A binder to this site on excinuclease ABC subunit C from Pseudomonadota has to cover exposed hydrocarbon while satisfying the charged side chains and backbone groups around it. Here a nanobody was edited against that mixed surface. All structures and effects on binding are a prediction model's presumably reasonable guesses, and none was measured.

Target: MAFYVYMVMNPTTGALYIGHTDDISRRAHEHRHGLLPGWSRDHGCKKLVWYADFESRDAAKQREWQMKKWKRDWKLRQIAEDNPDGVDLYERLNW

Starting nanobody: EVQLVESGGGVVQPGGSLRLSCVASRITFSLYWMAWYRQTPGNQRDWLATILGETVQRYADSVKGRFTVSRDNAKNTVYLQMNSLRPEDTALYYCRDATGDYWGQGTLVTVSS

Here is the predicted structure of the unmutated complex.
């Protein structure tokens, strides 16, 4: 069973939201369609721009917490390193 | 609807330089995440460089140290400065809005002696 840390972005403003989940396909779908009330929906963060898998929920939560403390440039460097093409990674998850 | 127009291509000798421009001519989309690609006949487009946010840049190994991506948001323009050009750099060059998945029409660069 895998757990995930992910980032969704508003592609127009660059607003960035970080979360964790045990179902990346469902969570990405929910963000894409504005199904999750809160900051990310209010700021239009719909594009899945980064994610990584983890062996446990605690590992994912710890990584999420660390990444939320990163400077914005560090988050963007991680995104550009792993997703330089800028694709919506939801398309790779496409169910 | 977004239109991206590349320009600045041309014919140059090996070792020469060119600066390509990519102008976004429709609605304000973010020039926040832009990328350059190139394509030779019969091949898929190869990623070359990405600019993300104000300071984050990434380059393919084949162009690192020779090509530089930059932008001028006031002009809705992204640039690709190409130095130390080689015959293998001959290709049709495209810009792309990575956030909106839009492509330009391309500009041709020919490097020949």
């Amino acid at each position: 069973m895998a757990f995930y840390v992910y980032m969704v972005m508003n592609p127009t403003t660059g607003a960035l939201y970080i979360g964790h989940t045990d179902d990346i396909s469902r969570r990405a779908h929910e963000h894409r369609h504005g199904l999750l009330p809160g900051w990310s929906r209010d700021h239009g963060c719909k594009k899945l721009v980064w994610y990584a898998d983890f062996e446990s929920r605690d590992a994912a939560k710890q990584r999420e917490w660390q990444m939320k403390k990163w400077k914005r440039d560090w988050k963007l460097r991680q995104i550009a390193e792993d997703n330089p093409d800028g694709v919506d990674l939801y398309e790779r998850l496409n169910w | 609807e977004v239109q991206l127009v590349e320009s600045g291509g041309g014919v140059v000798q090996p070792g020469g330089s060119l600066r390509l421009s990519c102008v976004a001519s429709r609605i304000t989309f973010s020039l926040y995440w832009m990328a350059w690609y190139r394509q030779t006949p019969g091949n898929q487009r190869d990623w070359l460089a990405t600019i993300l946010g104000e300071t984050v840049q990434r380059y393919a190994d084949s162009v690192k140290g020779r090509f530089t991506v930059s932008r001028d948001n006031a002009k809705n323009t992204v640039y690709l400065q190409m130095n130390s050009l080689r015959p293998e750099d001959t290709a049709l060059y495209y810009c792309r809005d990575a956030t909106g998945d839009y492509w330009g029409q391309g500009t041709l660069v020919t490097v020949s002696s």

Numbering is sequential along each chain, not by an antibody scheme. The starting nanobody was the first working design.

With A98Q in CDR3, the modelled interface deteriorated. Alanine had rested against target Gly86 and hydrogen-bonded through its backbone to target Lys47. The variant could not be placed reliably, perhaps because glutamine needed more room.

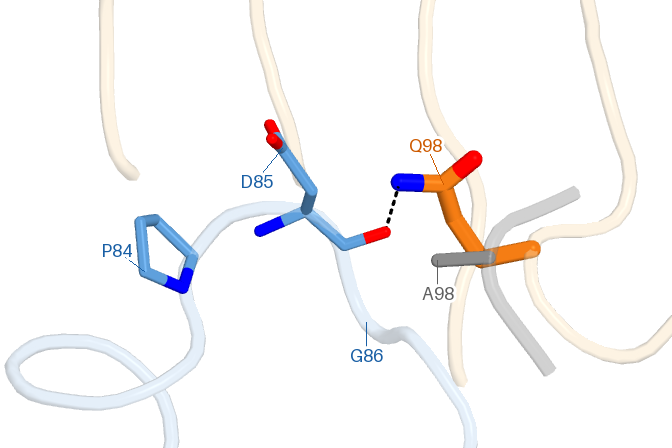
A98Q near target Pro84, Asp85 and Gly86, with the old side chain gray, the new one orange and target residues blue. The close-ups each come from a single predicted structure, whose polar contacts are dashed; the text counts only contacts that most of the models share.

Y32L in CDR1 left the modelled interaction about unchanged. Tyrosine had touched target Met9 and Gly14 and hydrogen-bonded to Arg72; leucine kept only Gly14. A new contact between binder Trp47 and target Asp85 may have compensated. The working design kept tyrosine.

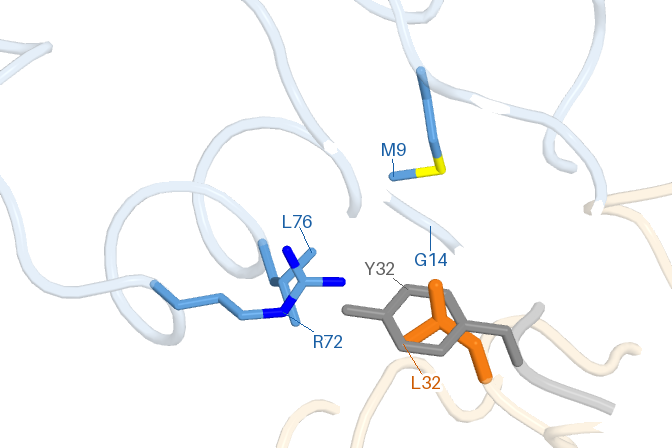
Y32L near target Met9, Gly14 and Arg72.

R58Q in CDR2 and T99N in CDR3 together improved the modelled interface, and both were kept. Glutamine preserved arginine's packing against target Ala80 and Glu81. Asparagine, like threonine, touched target Pro11 and hydrogen-bonded to its backbone, but the backbone bond to target Lys47 disappeared. These contacts did not explain the gain.

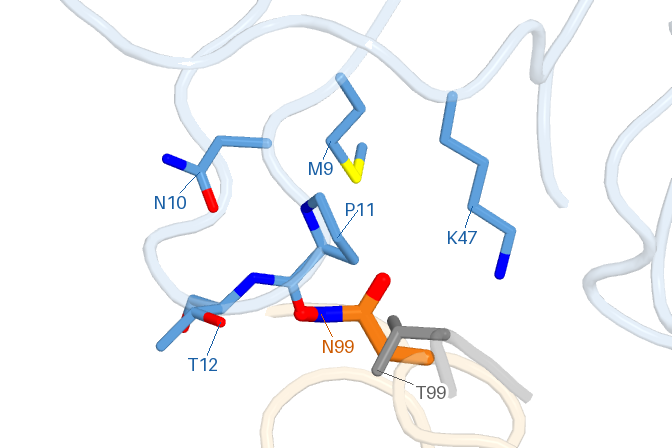
T99N near target Pro11 and Lys47.

After V56E in CDR2 and N99W, the modelled interaction got much weaker, with no dependable binding geometry. Glutamate put a charge where valine had met target Leu76 and Arg77, while tryptophan added bulk beside target Pro11. Either could have been responsible.

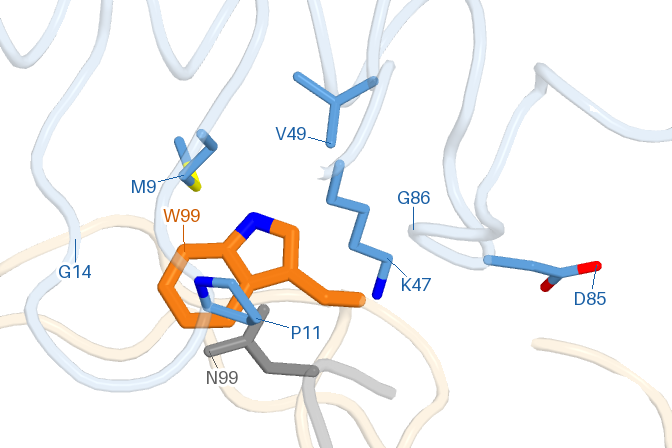
N99W near target Met9, Pro11 and Lys47.

Y32R made the modelled interface deteriorate sharply, leaving the binder's placement uncertain. Tyrosine had covered target Met9 and bonded to Arg72, so a positive side chain plausibly suited neither the nonpolar neighbor nor the positive one.

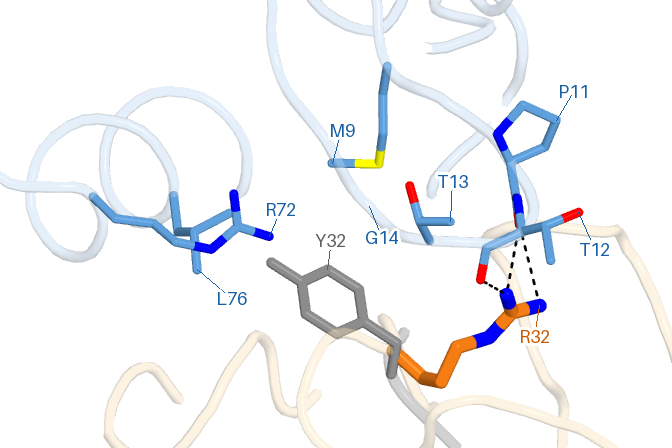
Y32R near target Met9, Gly14 and Arg72.

Combining W33Q in CDR1 with N99F greatly weakened the modelled interaction, and no clear arrangement emerged. Tryptophan had spanned target Met9, Val49, Ile79 and Gly86, a largely hydrophobic patch that glutamine would probably cover poorly. Phenylalanine beside target Pro11 may also have contributed.

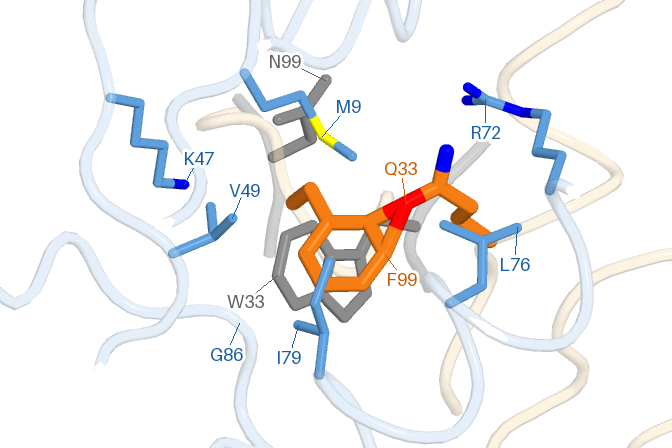
W33Q and N99F near target Met9, Lys47, Val49 and Ile79.

Under Q58W, the modelled interface deteriorated. Tryptophan met target Ala80 and Glu81 as glutamine had, and binder Ser30 gained contact with target Thr12. The contacts offered no clear cause, though a large ring may suit this partly charged spot less well.

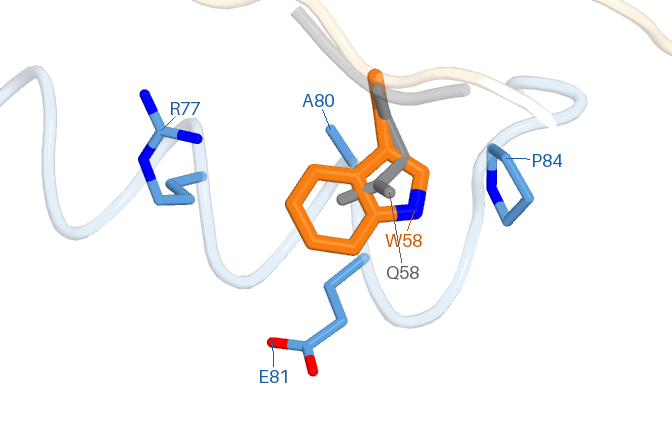
Q58W near target Ala80 and Glu81.

The V56G variant had a far weaker modelled interaction and no trustworthy placement. Glycine removed the side chain that had leaned on target Leu76 and Arg77, probably sacrificing packing against their helix and loosening CDR2.

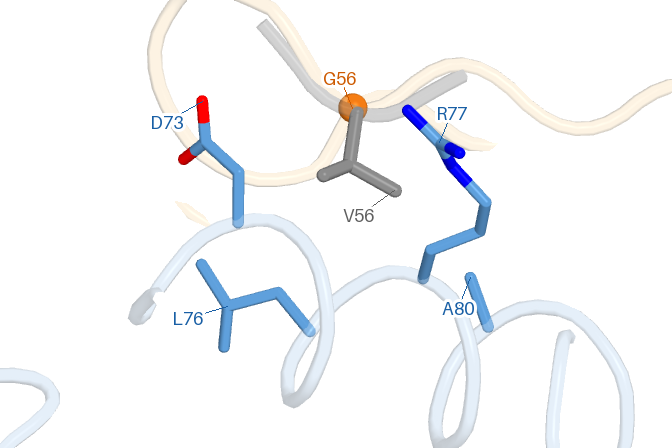
V56G, laid onto the earlier design's pose, near target Leu76 and Arg77.

When L52I in CDR2 was paired with A98I, the modelled interface deteriorated severely. Leucine had fitted against target Leu76 and Ile79, and alanine against Gly86; the variant had no well-defined fit. Branching close to the backbone might have crowded either spot.

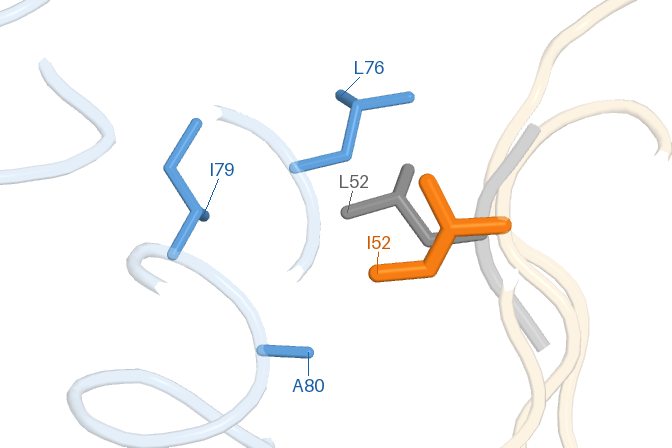
L52I near target Leu76, Ile79 and Ala80.

T50E in CDR2, together with N99I, left the modelled interaction much weaker and the geometry unresolved. The original residues had hydrogen-bonded to the target backbone, threonine at Pro84 and asparagine at Pro11. Neither new side chain normally donates a hydrogen bond, which may explain the loss.

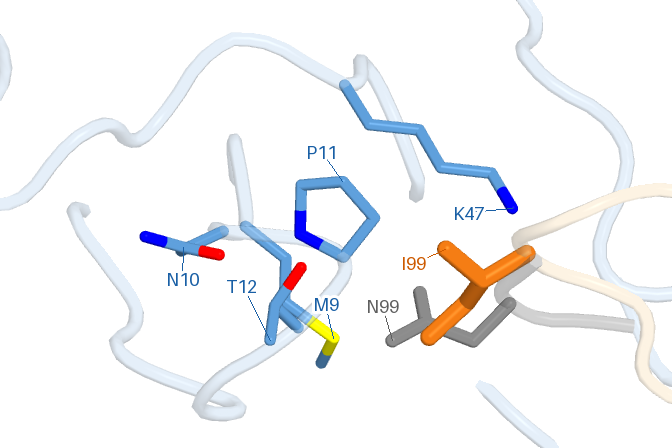
N99I, laid onto the earlier design's pose, near target Pro11 and Lys47.

Y32L was tried again, now alongside binder Gln58 and Asn99, and the modelled interface improved greatly. Leucine gave up tyrosine's bond to target Arg72 and only grazed Met9 and the adjoining loop. However, binder Trp33 gained contact with target Asn83, and binder Asn99 bonded to target Lys47 as binder Ala98 lost its backbone bond there. The smaller residue may have let the interface resettle in a way unavailable earlier, a reminder that an edit's effect can depend on its background. Leu32 joined the working design.

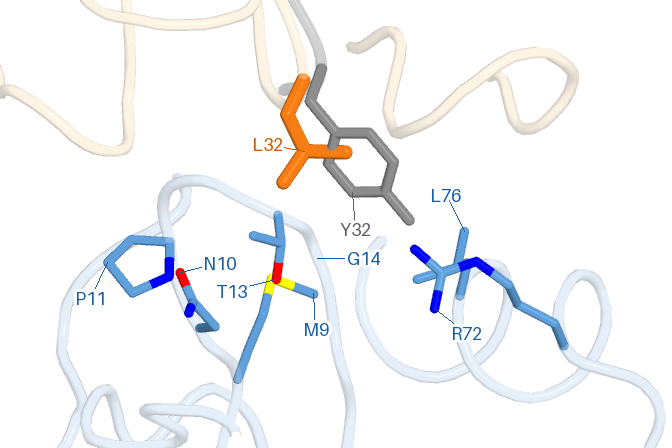
Y32L near target Met9, Pro11, Gly14 and Arg72.

With L32T and N99Y, the modelled interaction got far weaker, and the binder could not be positioned with confidence. Threonine offered less hydrocarbon near target Met9, while tyrosine displaced the asparagine that had linked target Pro11 and Lys47. Their effects could not be separated.

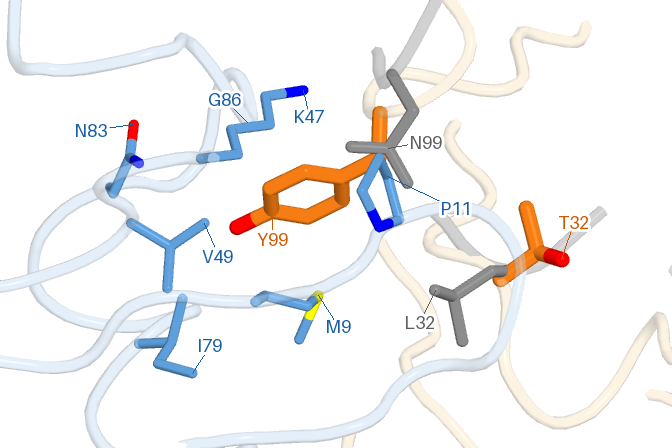
L32T and N99Y near target Met9, Pro11 and Lys47.

Q58H plus N99L caused a large deterioration in the modelled interface. Histidine added target Pro84 to glutamine's contacts, and binder Leu52 reached target Ala80. Binder Leu99 touched target Met9 and Pro11 but lost the hydrogen bond to Pro11, while target Lys47 now bonded to the binder backbone at positions 98 and 99. Losing asparagine's polar contacts may have outweighed the added packing, although histidine could share the blame.

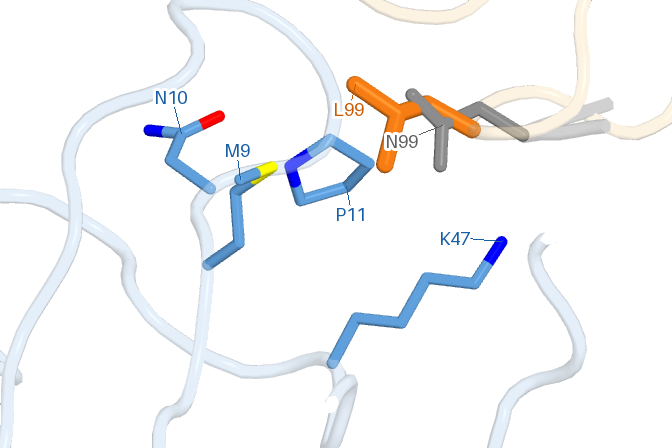
N99L near target Met9, Pro11 and Lys47.

G100F in CDR3 strengthened the modelled interaction and was carried forward. Glycine had made no consistent contact, whereas phenylalanine lay against target Pro11, and binder Phe29 now reached target Thr12. Aromatic rings pack well against proline, a likely source of the gain.

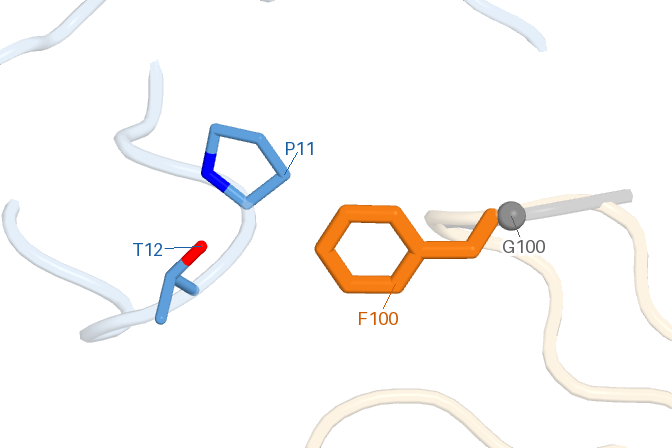
G100F near target Pro11 and Thr12.

Following Q58K and the CDR3 edit R96Y, the modelled interface deteriorated. Lysine traded glutamine's packing for a salt bridge with target Glu81. Tyrosine merely brushed target Asp85, whose backbone had hydrogen-bonded to arginine, and binder Val56 lost a contact with target Asp73. The salt bridge apparently could not offset these losses.

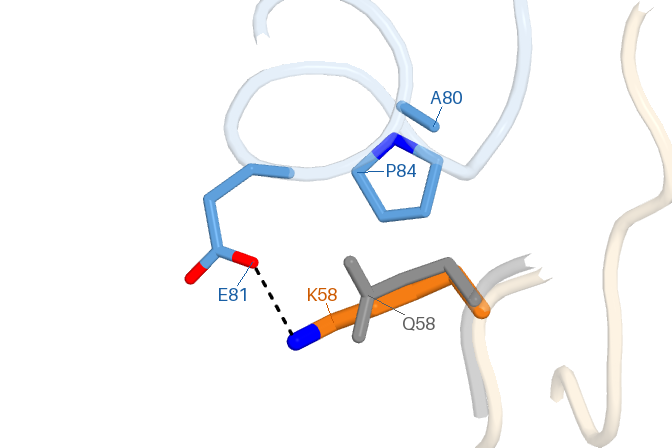
Q58K near target Ala80, Glu81 and Pro84.

F29R in CDR1 and Q57T in CDR2 made the modelled interaction stronger, and both entered the working design. Arginine touched target Thr12 as phenylalanine had, and binder position 57 made no lasting contact before or after. The contacts left this gain unexplained.

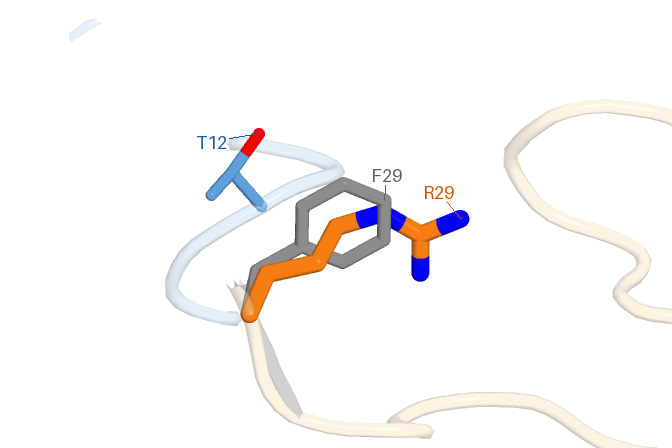
F29R near target Thr12.

With N99Y alone, the modelled interface deteriorated greatly. Tyrosine lay against target Pro11 and Lys47, but lost asparagine's hydrogen bond to the Pro11 backbone and bonded to Lys47 through its own backbone instead. This isolated edit suggested that compact hydrogen bonding mattered more here than added surface.

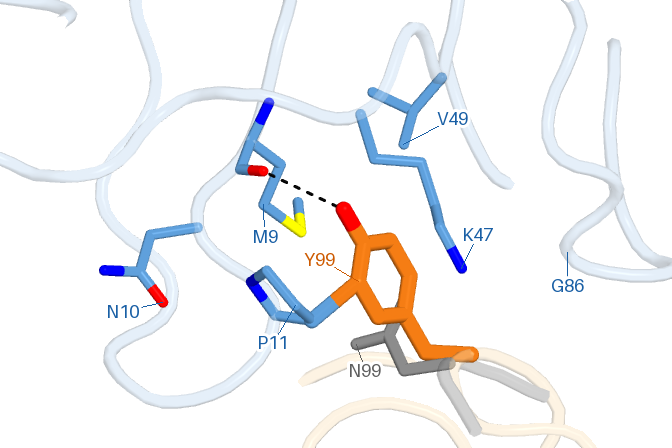
N99Y near target Pro11 and Lys47.

The best design overall carried F29R, Y32L, Q57T, R58Q, T99N and G100F. Its modelled interface was confidently predicted and much improved over the start.

Final nanobody: EVQLVESGGGVVQPGGSLRLSCVASRITRSLLWMAWYRQTPGNQRDWLATILGETVTQYADSVKGRFTVSRDNAKNTVYLQMNSLRPEDTALYYCRDANFDYWGQGTLVTVSS

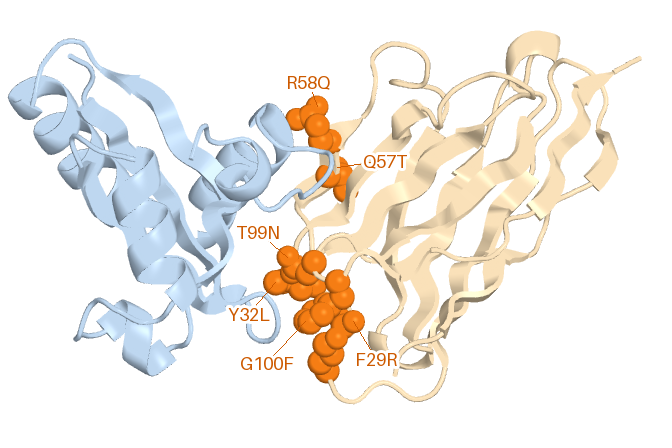
The final complex, with the target pale blue, the binder pale orange and side chains that differ from the start as orange spheres.

The predictions favored a hydrophobic center, with binder Trp33 over target Met9, Val49 and Ile79, and binder Leu52 and Val56 against the helix bearing target Leu76. Around it, binder Thr50, Arg96 and Asn99 hydrogen-bonded to the target backbone at Pro84, Asp85 and Pro11, respectively, while binder Tyr37 and Thr55 bonded to target Asp85 and Asp73. The preferred binder had a small polar side chain at 99, glutamine at 58, leucine at 32 once those two were present, and an aromatic ring at 100 against target Pro11.

The predictions disfavored arginine at binder position 32, glycine at 56, tryptophan at 58, glutamine at 98 and tyrosine at 99. Other hydrophobic residues at 99, and replacements at 33, 50, 52 and 96, also fared poorly, but only in paired edits, so the case against each was less certain.